Researcher: The target is large ribosomal subunit protein uL22c: MEKHTNESQSRARYLRLSTHKSKRVLEQIKGKKYNEARLILEFMPYRASKIIIKVLESALNNLEQKQSNKINREKVQIINTFVDKGPILKRFKARAQGRAFPIHKPTCHITIKLKI

The starting nanobody, numbered sequentially along its chain, is: EVQLVESGGGLVQPGGSLRLSCAASGFNLKYNSMSWVRQAPGKGLEWIGRINFLDGEAYNPSLKSLVTISRDNSKNTLYLQMNSLRAEDTATYYCAKEKYNYIDIDPPEFEYDYWGQGTTVTVSS

Folding the sequences together gives this model.
């Protein structure tokens, strides 16, 4: 539920990505137009950039739904990006002596905000 | 004005199959993560499975061989295929929109911001 019809966001939680690398990628696109940011991310060689593209596309779709009609993507701007350090996930794998043993997986959360 | 409307429930004989539908409006299913959850009469909620915004699927291990979750993005509709139904599968079945796009979490840690009203499946001979 967004506050404004000309703004949108998308948030992905519990991503298995480095907070530091994700922050560097997000810094390259913050403040940029959507089309420019999309190109920047496409040519980056990082796994984080591929996931960030999906978060960005989700935010764009949310914006399009608020506008009820097709939007001019050339006017869409990335107004803010956030990366938060998430908890260490305790994942379990099945083992012969039991159902699982814990695996610790650090996570981060990424938010991208757009406006038109 | 997010709405989720389940349908396809009804009476089925043991060993039968059903496909449940969840019609979504007010958001785009393609870019969101969804779960199916059920509640047998007098029992608590039981998570069935999910499909995330990256098309990753996860299932309750006790139900994994019996159910398949899919979606049709052009119809904005989520599906639950259930096979080899048994009396213990009698329940009200709900679809639920996950509040955030989780990638690597198993239930019950999901938060849901919208639920459907449910569709009732009765399995009896």
């Amino acid at each position: 539920m967004e506050k404004h019809t000309n703004e949108s966001q998308s948030r992905a939680r519990y991503l298995r990505l480095s907070t530091h690398k994700s922050k560097r990628v997000l810094e390259q696109i913050k403040g940029k137009k959507y089309n420019e940011a999309r190109l920047i991310l496409e040519f980056m060689p990082y796994r984080a950039s591929k996931i960030i593209i999906k978060v960005l596309e989700s935010a764009l779709n949310n914006l399009e739904q608020k506008q009820s009609n097709k939007i001019n993507r050339e006017k869409v701007q990335i107004i803010n990006t956030f990366v938060d350090k998430g908890p260490i996930l305790k994942r379990f794998k099945a083992r012969a002596q039991g159902r699982a043993f814990p695996i610790h997986k650090p996570t981060c959360h990424i938010t991208i905000k757009l406006k038109i | 004005e997010v709405q989720l409307v389940e349908s396809g429930g009804g009476l089925v004989q043991p060993g039968g199959s059903l496909r449940l539908s969840c019609a979504a409006s007010g958001f785009n299913l393609k870019y969101n993560s969804m779960s199916w959850v059920r509640q047998a009469p007098g029992k608590g909620l039981e998570w069935i499975g999910r499909i995330n915004f990256l098309d990753g699927e996860a299932y309750n291990p006790s139900l994994k061989s019996l159910v398949t979750i899919s979606r049709d993005n052009s119809k904005n509709t989520l599906y639950l295929q259930m096979n080899s139904l048994r009396a213990e599968d009698t329940a009200t079945y709900y679809c639920a929109k996950e509040k955030y796009n989780y990638i690597d979490i198993d239930p019950p840690e999901f938060e849901y911001d919208y639920w459907g009203q449910g569709t009732t499946v009765t399995v009896s001979s």

Modeller: All structures and binding effects here are computed, not measured.

Researcher: What do the binder changes F27W in CDR1 and L54P in CDR2 do?

Modeller: The starting design has no reliable pose, so the old contacts are unknown. Predicted affinity falls. The variant cannot be placed either, leaving no contacts to explain why.

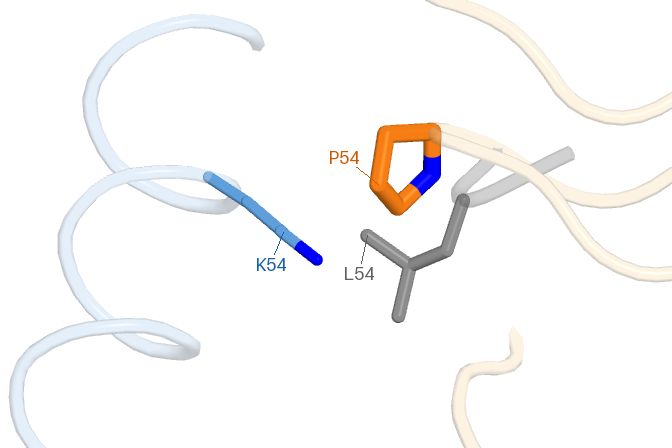
L54P near target K54, with the old side chain gray, the new one orange and the target residue blue. Dashes in these pictures mark polar contacts in a single prediction; a bond that most other predictions lack is treated as absent in the text.

Researcher: From the start again, what about L54W with N101V in CDR3?

Modeller: Predicted affinity rises, and this becomes the template, the design to build on. W54 rests against target K54. V101 contacts target A12 and forms backbone-to-backbone hydrogen bonds with R11 and R13. Valine favors an extended backbone, which may support this strand-like pairing, though either change could drive the gain.

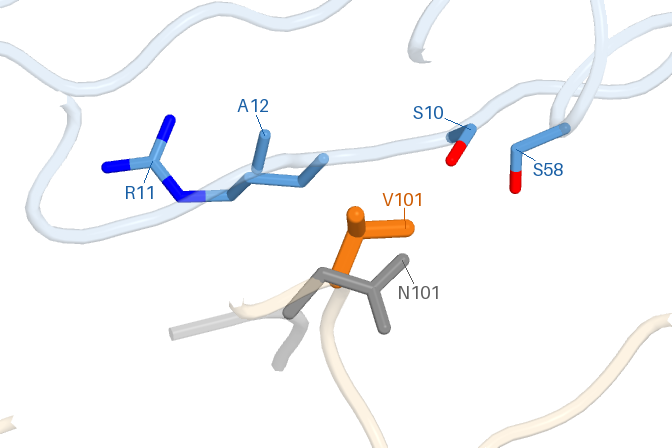
N101V with target S10, R11, A12 and S58.

Researcher: And N28Q in CDR1 with I103L in CDR3?

Modeller: N28 has a backbone hydrogen bond to target Q65, while I103 nestles against target L15, I51 and K54. Predicted affinity falls sharply, and the pose becomes uncertain. Leucine's different branching may fit that largely nonpolar patch poorly, but N28Q could also contribute.

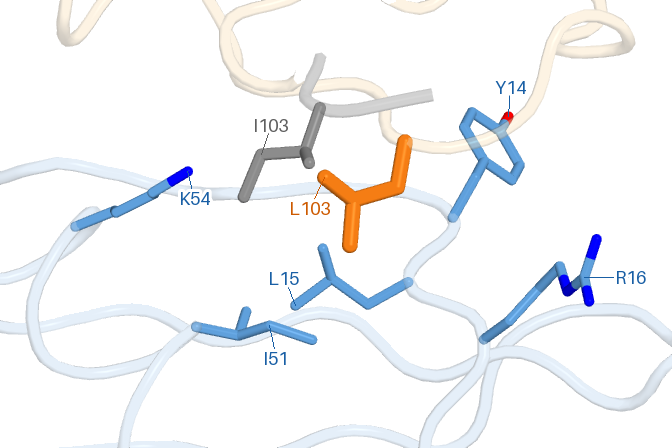
I103L among target L15, I51 and K54.

Researcher: How about D104L and E109Q, both in CDR3?

Modeller: D104 forms a salt bridge with target R16, and E109 touches and hydrogen-bonds to target Y14. The variant falls below the template in predicted affinity. L104 reaches target I51, but Q109 keeps no lasting contact. The nonpolar gain probably fails to repay the polar losses.

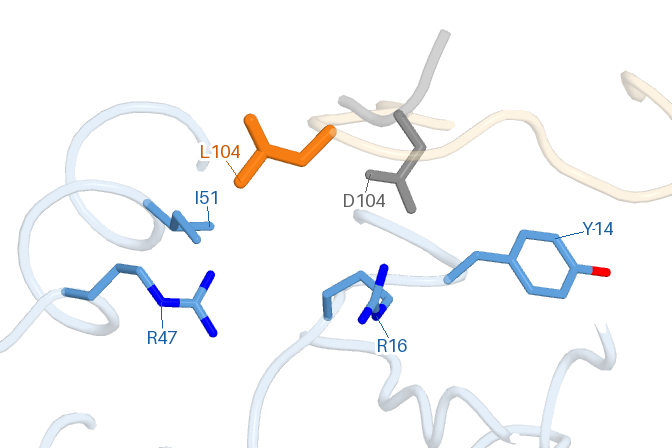
D104L with target Y14, R16, R47 and I51.

Researcher: What comes of N32H in CDR1 with N52D in CDR2?

Modeller: N32 grazes target Q65, and N52 has no consistent partner. Predicted affinity rises greatly, making this the template. H32 only brushes target N62 and Q65, and D52 still lacks steady contact. Elsewhere, binder Y31 gains packing and a hydrogen bond with target E64, and binder I105 meets target Y14, while D104 loses its salt bridge and E109 its hydrogen bond. The changed residues' contacts don't explain the gain; the loops may settle differently.

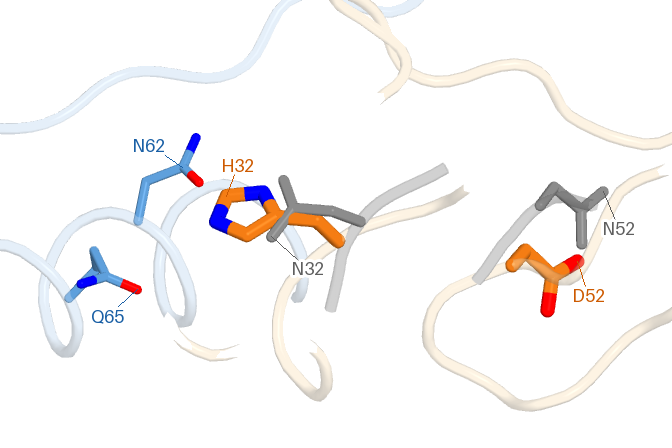
N32H and N52D, shown with target N62 and Q65.

Researcher: Suppose CDR1 takes Y31F, alongside the reversal V101N?

Modeller: Y31 lies against target N61, E64 and Q65, hydrogen-bonding to E64, and V101 pairs with the target strand. There is a steep fall in predicted affinity, with no dependable pose. Phenylalanine lacks tyrosine's hydroxyl and asparagine suits strands less well, so both anchors may suffer.

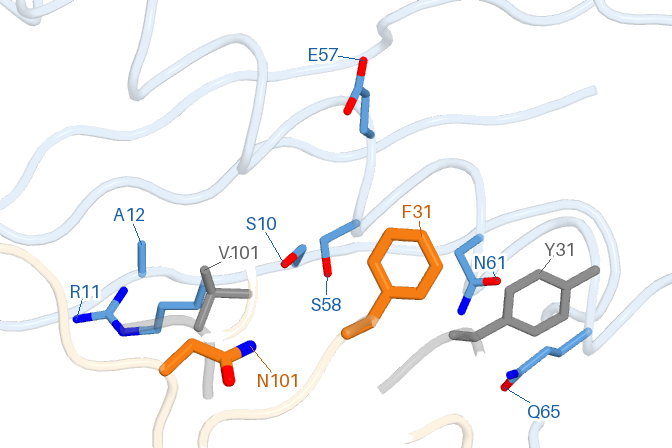
V101N and Y31F with target R11, A12, N61 and Q65.

Researcher: What about H32Q with Y102F in CDR3?

Modeller: H32 skims target N62 and Q65, and Y102 leans on target Y14. Predicted affinity falls a long way, and the binder cannot be placed reliably. The histidine ring or tyrosine hydroxyl may support loop shape, but the contacts leave the cause unclear.

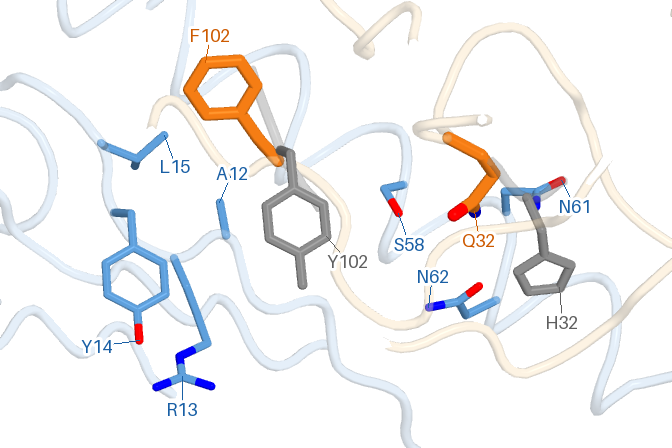
Y102F and H32Q with target residues including Y14 and N62.

Researcher: And Y31N with F53R in CDR2?

Modeller: Y31 spans target N61, E64 and Q65, and F53 covers E57 and S58 on the same target helix. Predicted affinity falls. N31 touches and hydrogen-bonds to target N61, as R53 does to target S58. These bonds apparently cannot replace the rings' broader coverage.

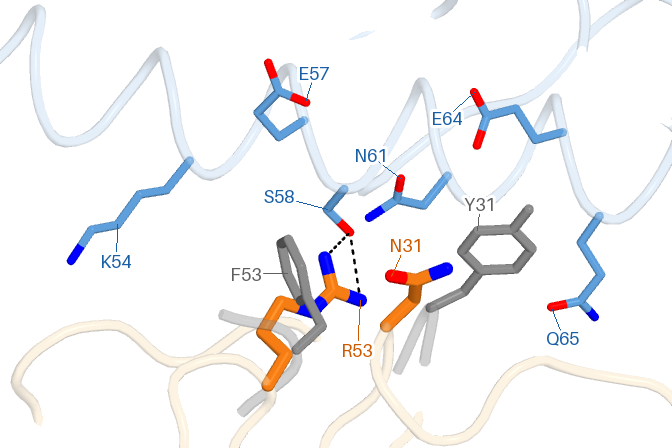
F53R and Y31N with target E57, S58, N61, E64 and Q65.

Researcher: How do Y100Q and V101Q fare in CDR3?

Modeller: Y100 lies against target R11 and R13, whose backbone V101 pairs with. A large fall in predicted affinity follows, and no clear pose remains. Glutamine offers neither a flat ring for the arginines nor valine's strand-favoring branch, and either loss might be responsible.

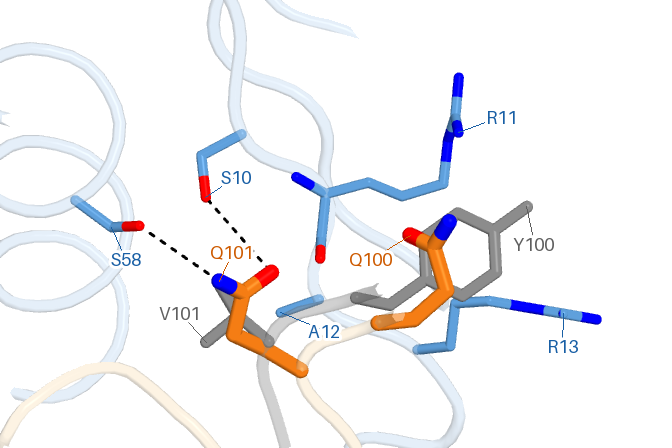
V101Q and Y100Q with target R11, A12 and R13.

Researcher: Back in CDR1, what of F27Y and N28F?

Modeller: F27 just reaches target Q65, with which N28 makes its backbone hydrogen bond. Predicted affinity rises, so both changes join the template. Y27 still only grazes Q65, whereas F28 keeps the bond and adds packing against it. That added surface plausibly helps, although Y27 may share the credit.

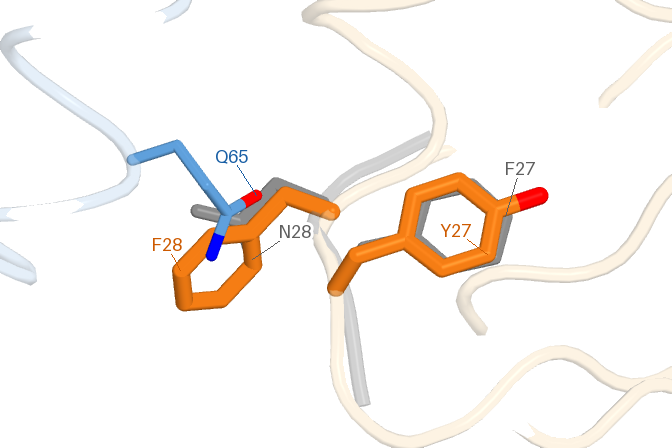
N28F and F27Y beside target Q65.

Researcher: What happens with W54F and I103M?

Modeller: Both old residues contact target K54, and I103 also meets target L15 and I51. Predicted affinity falls heavily, without a trustworthy pose. A smaller ring may cover the lysine less well, and methionine, like leucine, may lack the shape isoleucine supplies.

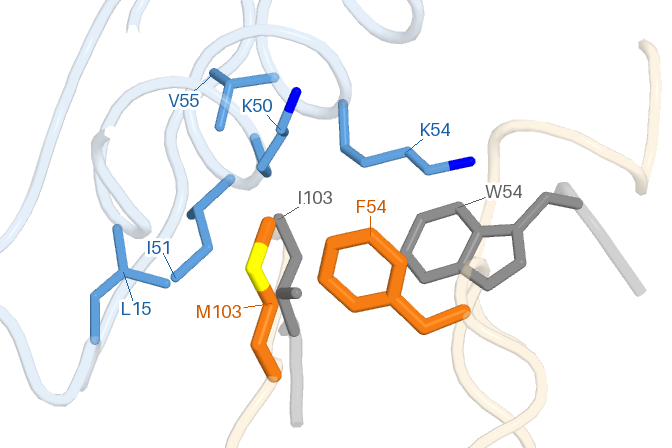
I103M and W54F with target L15, I51 and K54.

Researcher: And F28S with P108G in CDR3?

Modeller: F28 sits against target Q65, and P108 against target Y14. Predicted affinity holds about level, and the template stays. S28 keeps the backbone bond, while G108 has no steady contact. Binder P107 leaves target Y14 and I105 leaves target R16, but binder E109 now meets Y14, perhaps compensating.

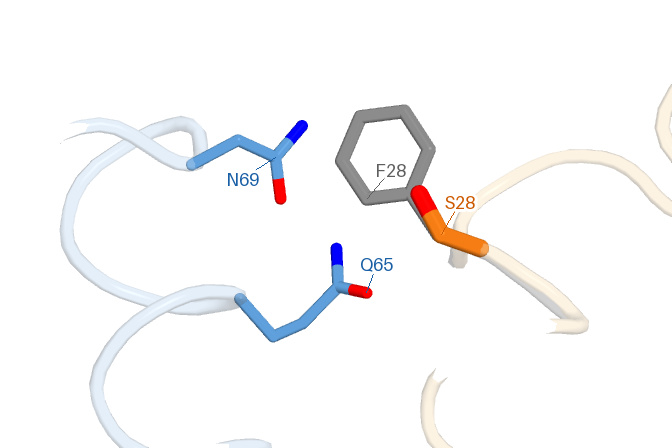
F28S with target Q65 and N69.

Researcher: What if Y31F comes with S33N in CDR1?

Modeller: Y31 hydrogen-bonds to target E64, while S33 has no regular target partner. Predicted affinity falls far, and the pose is unresolved. The missing hydroxyl is again a suspect, though N33 could disturb the loop.

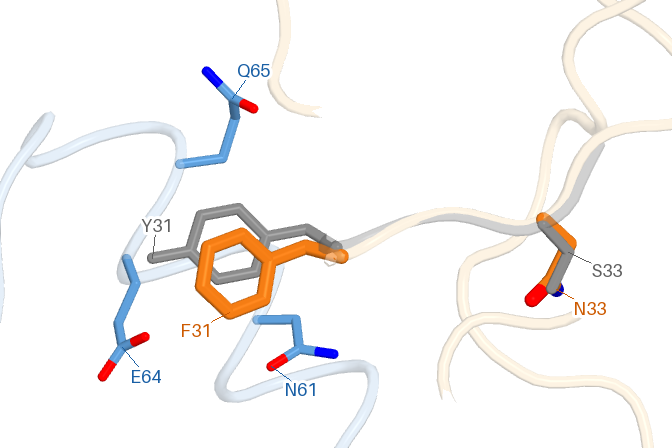
Y31F and S33N laid onto the template's pose, with target N61, E64 and Q65.

Researcher: And Y31F with H32Y?

Modeller: Y31 grips the target helix around E64, and H32 lightly touches target N62 and Q65. Here too predicted affinity falls steeply, leaving no convincing pose. Every Y31F variant behaves this way, which implicates the hydroxyl, although none isolates it.

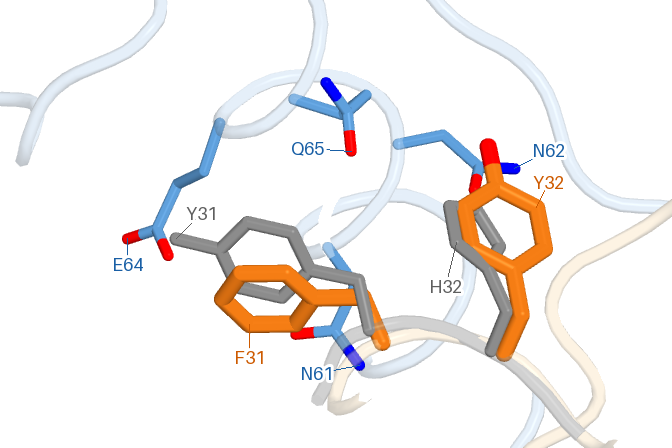
Y31F and H32Y laid onto the template's pose, with target N61, N62, E64 and Q65.

Researcher: How about Y27F with E111N in CDR3?

Modeller: Y27 brushes target Q65, and E111 forms a salt bridge with target R13. The fall in predicted affinity is large, and placement becomes unreliable. Earlier templates hold a pose with F27, so losing the charge opposite R13 seems the likelier cause.

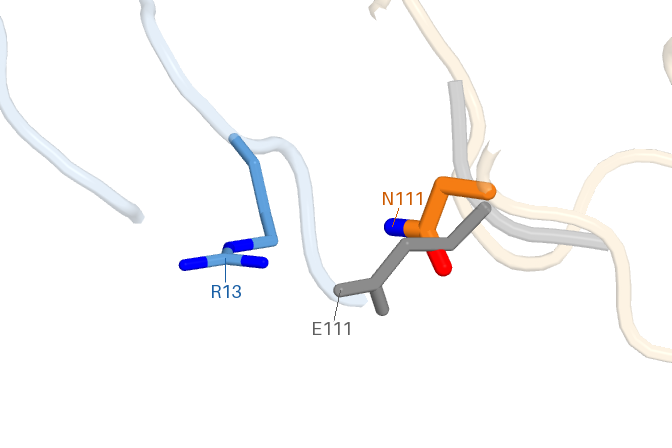
E111N laid onto the template's pose, with target R13.

Researcher: What do Y31M and D106K in CDR3 do?

Modeller: Y31, in CDR1, contacts target N61, E64 and Q65, while D106 scarcely reaches target R16. Predicted affinity falls sharply, with no settled pose. Methionine cannot reproduce tyrosine's hydrogen bond to E64, and lysine may be repelled by R16.

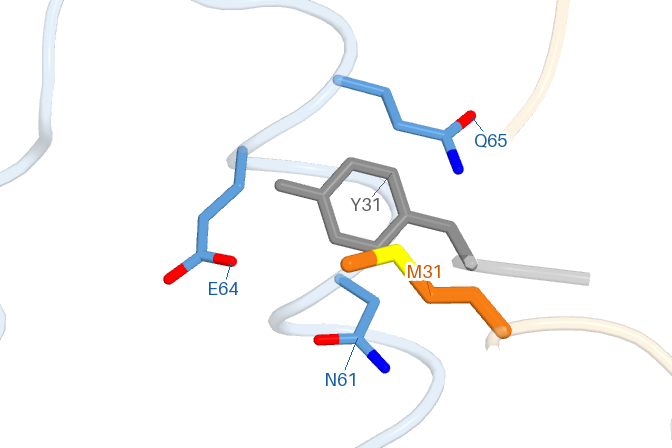
Y31M with target N61, E64 and Q65.

Researcher: Which design is best overall?

Modeller: The template carrying F27Y, N28F, N32H, N52D, L54W and N101V has a confidently modelled interface and far higher predicted affinity than the start: EVQLVESGGGLVQPGGSLRLSCAASGYFLKYHSMSWVRQAPGKGLEWIGRIDFWDGEAYNPSLKSLVTISRDNSKNTLYLQMNSLRAEDTATYYCAKEKYVYIDIDPPEFEYDYWGQGTTVTVSS

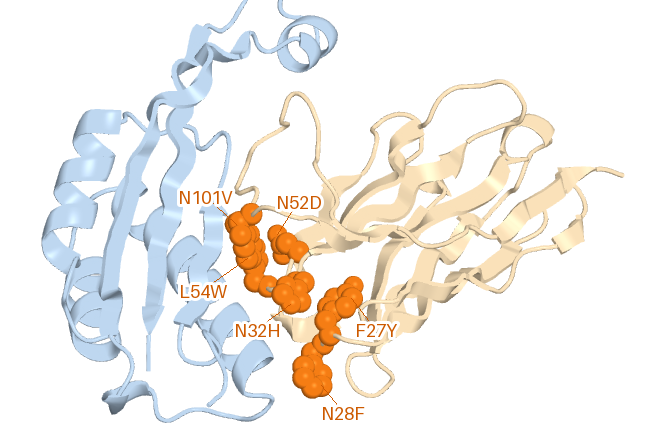
The final complex, with the target pale blue, the binder pale orange and side chains differing from the start as orange spheres.

Researcher: What does this target want from a binder?

Modeller: The predictions favor a CDR3 that pairs with the target strand through a strand-friendly V101, with aromatic Y100 against target R11 and R13 and acidic E111 opposite R13. Branched I103 suits the target's L15, I51 and K54 patch. Binder Y102, I105, P107 and P108 gather around target Y14, with I105 also reaching target R16 and L89.

Along the target helix, they favor aromatics: binder W54 on K54, F53 on S58, and Y31 with its hydroxyl available to E64. Binder F28 and P108 appear more replaceable, while H32 and D52 are worth keeping together despite little direct contact.

Because the changes come in pairs, these individual preferences remain inferences. The predictions argue against removing Y31's hydroxyl, reshaping I103, putting an amide side chain at binder position 101, shrinking W54 or neutralizing E111.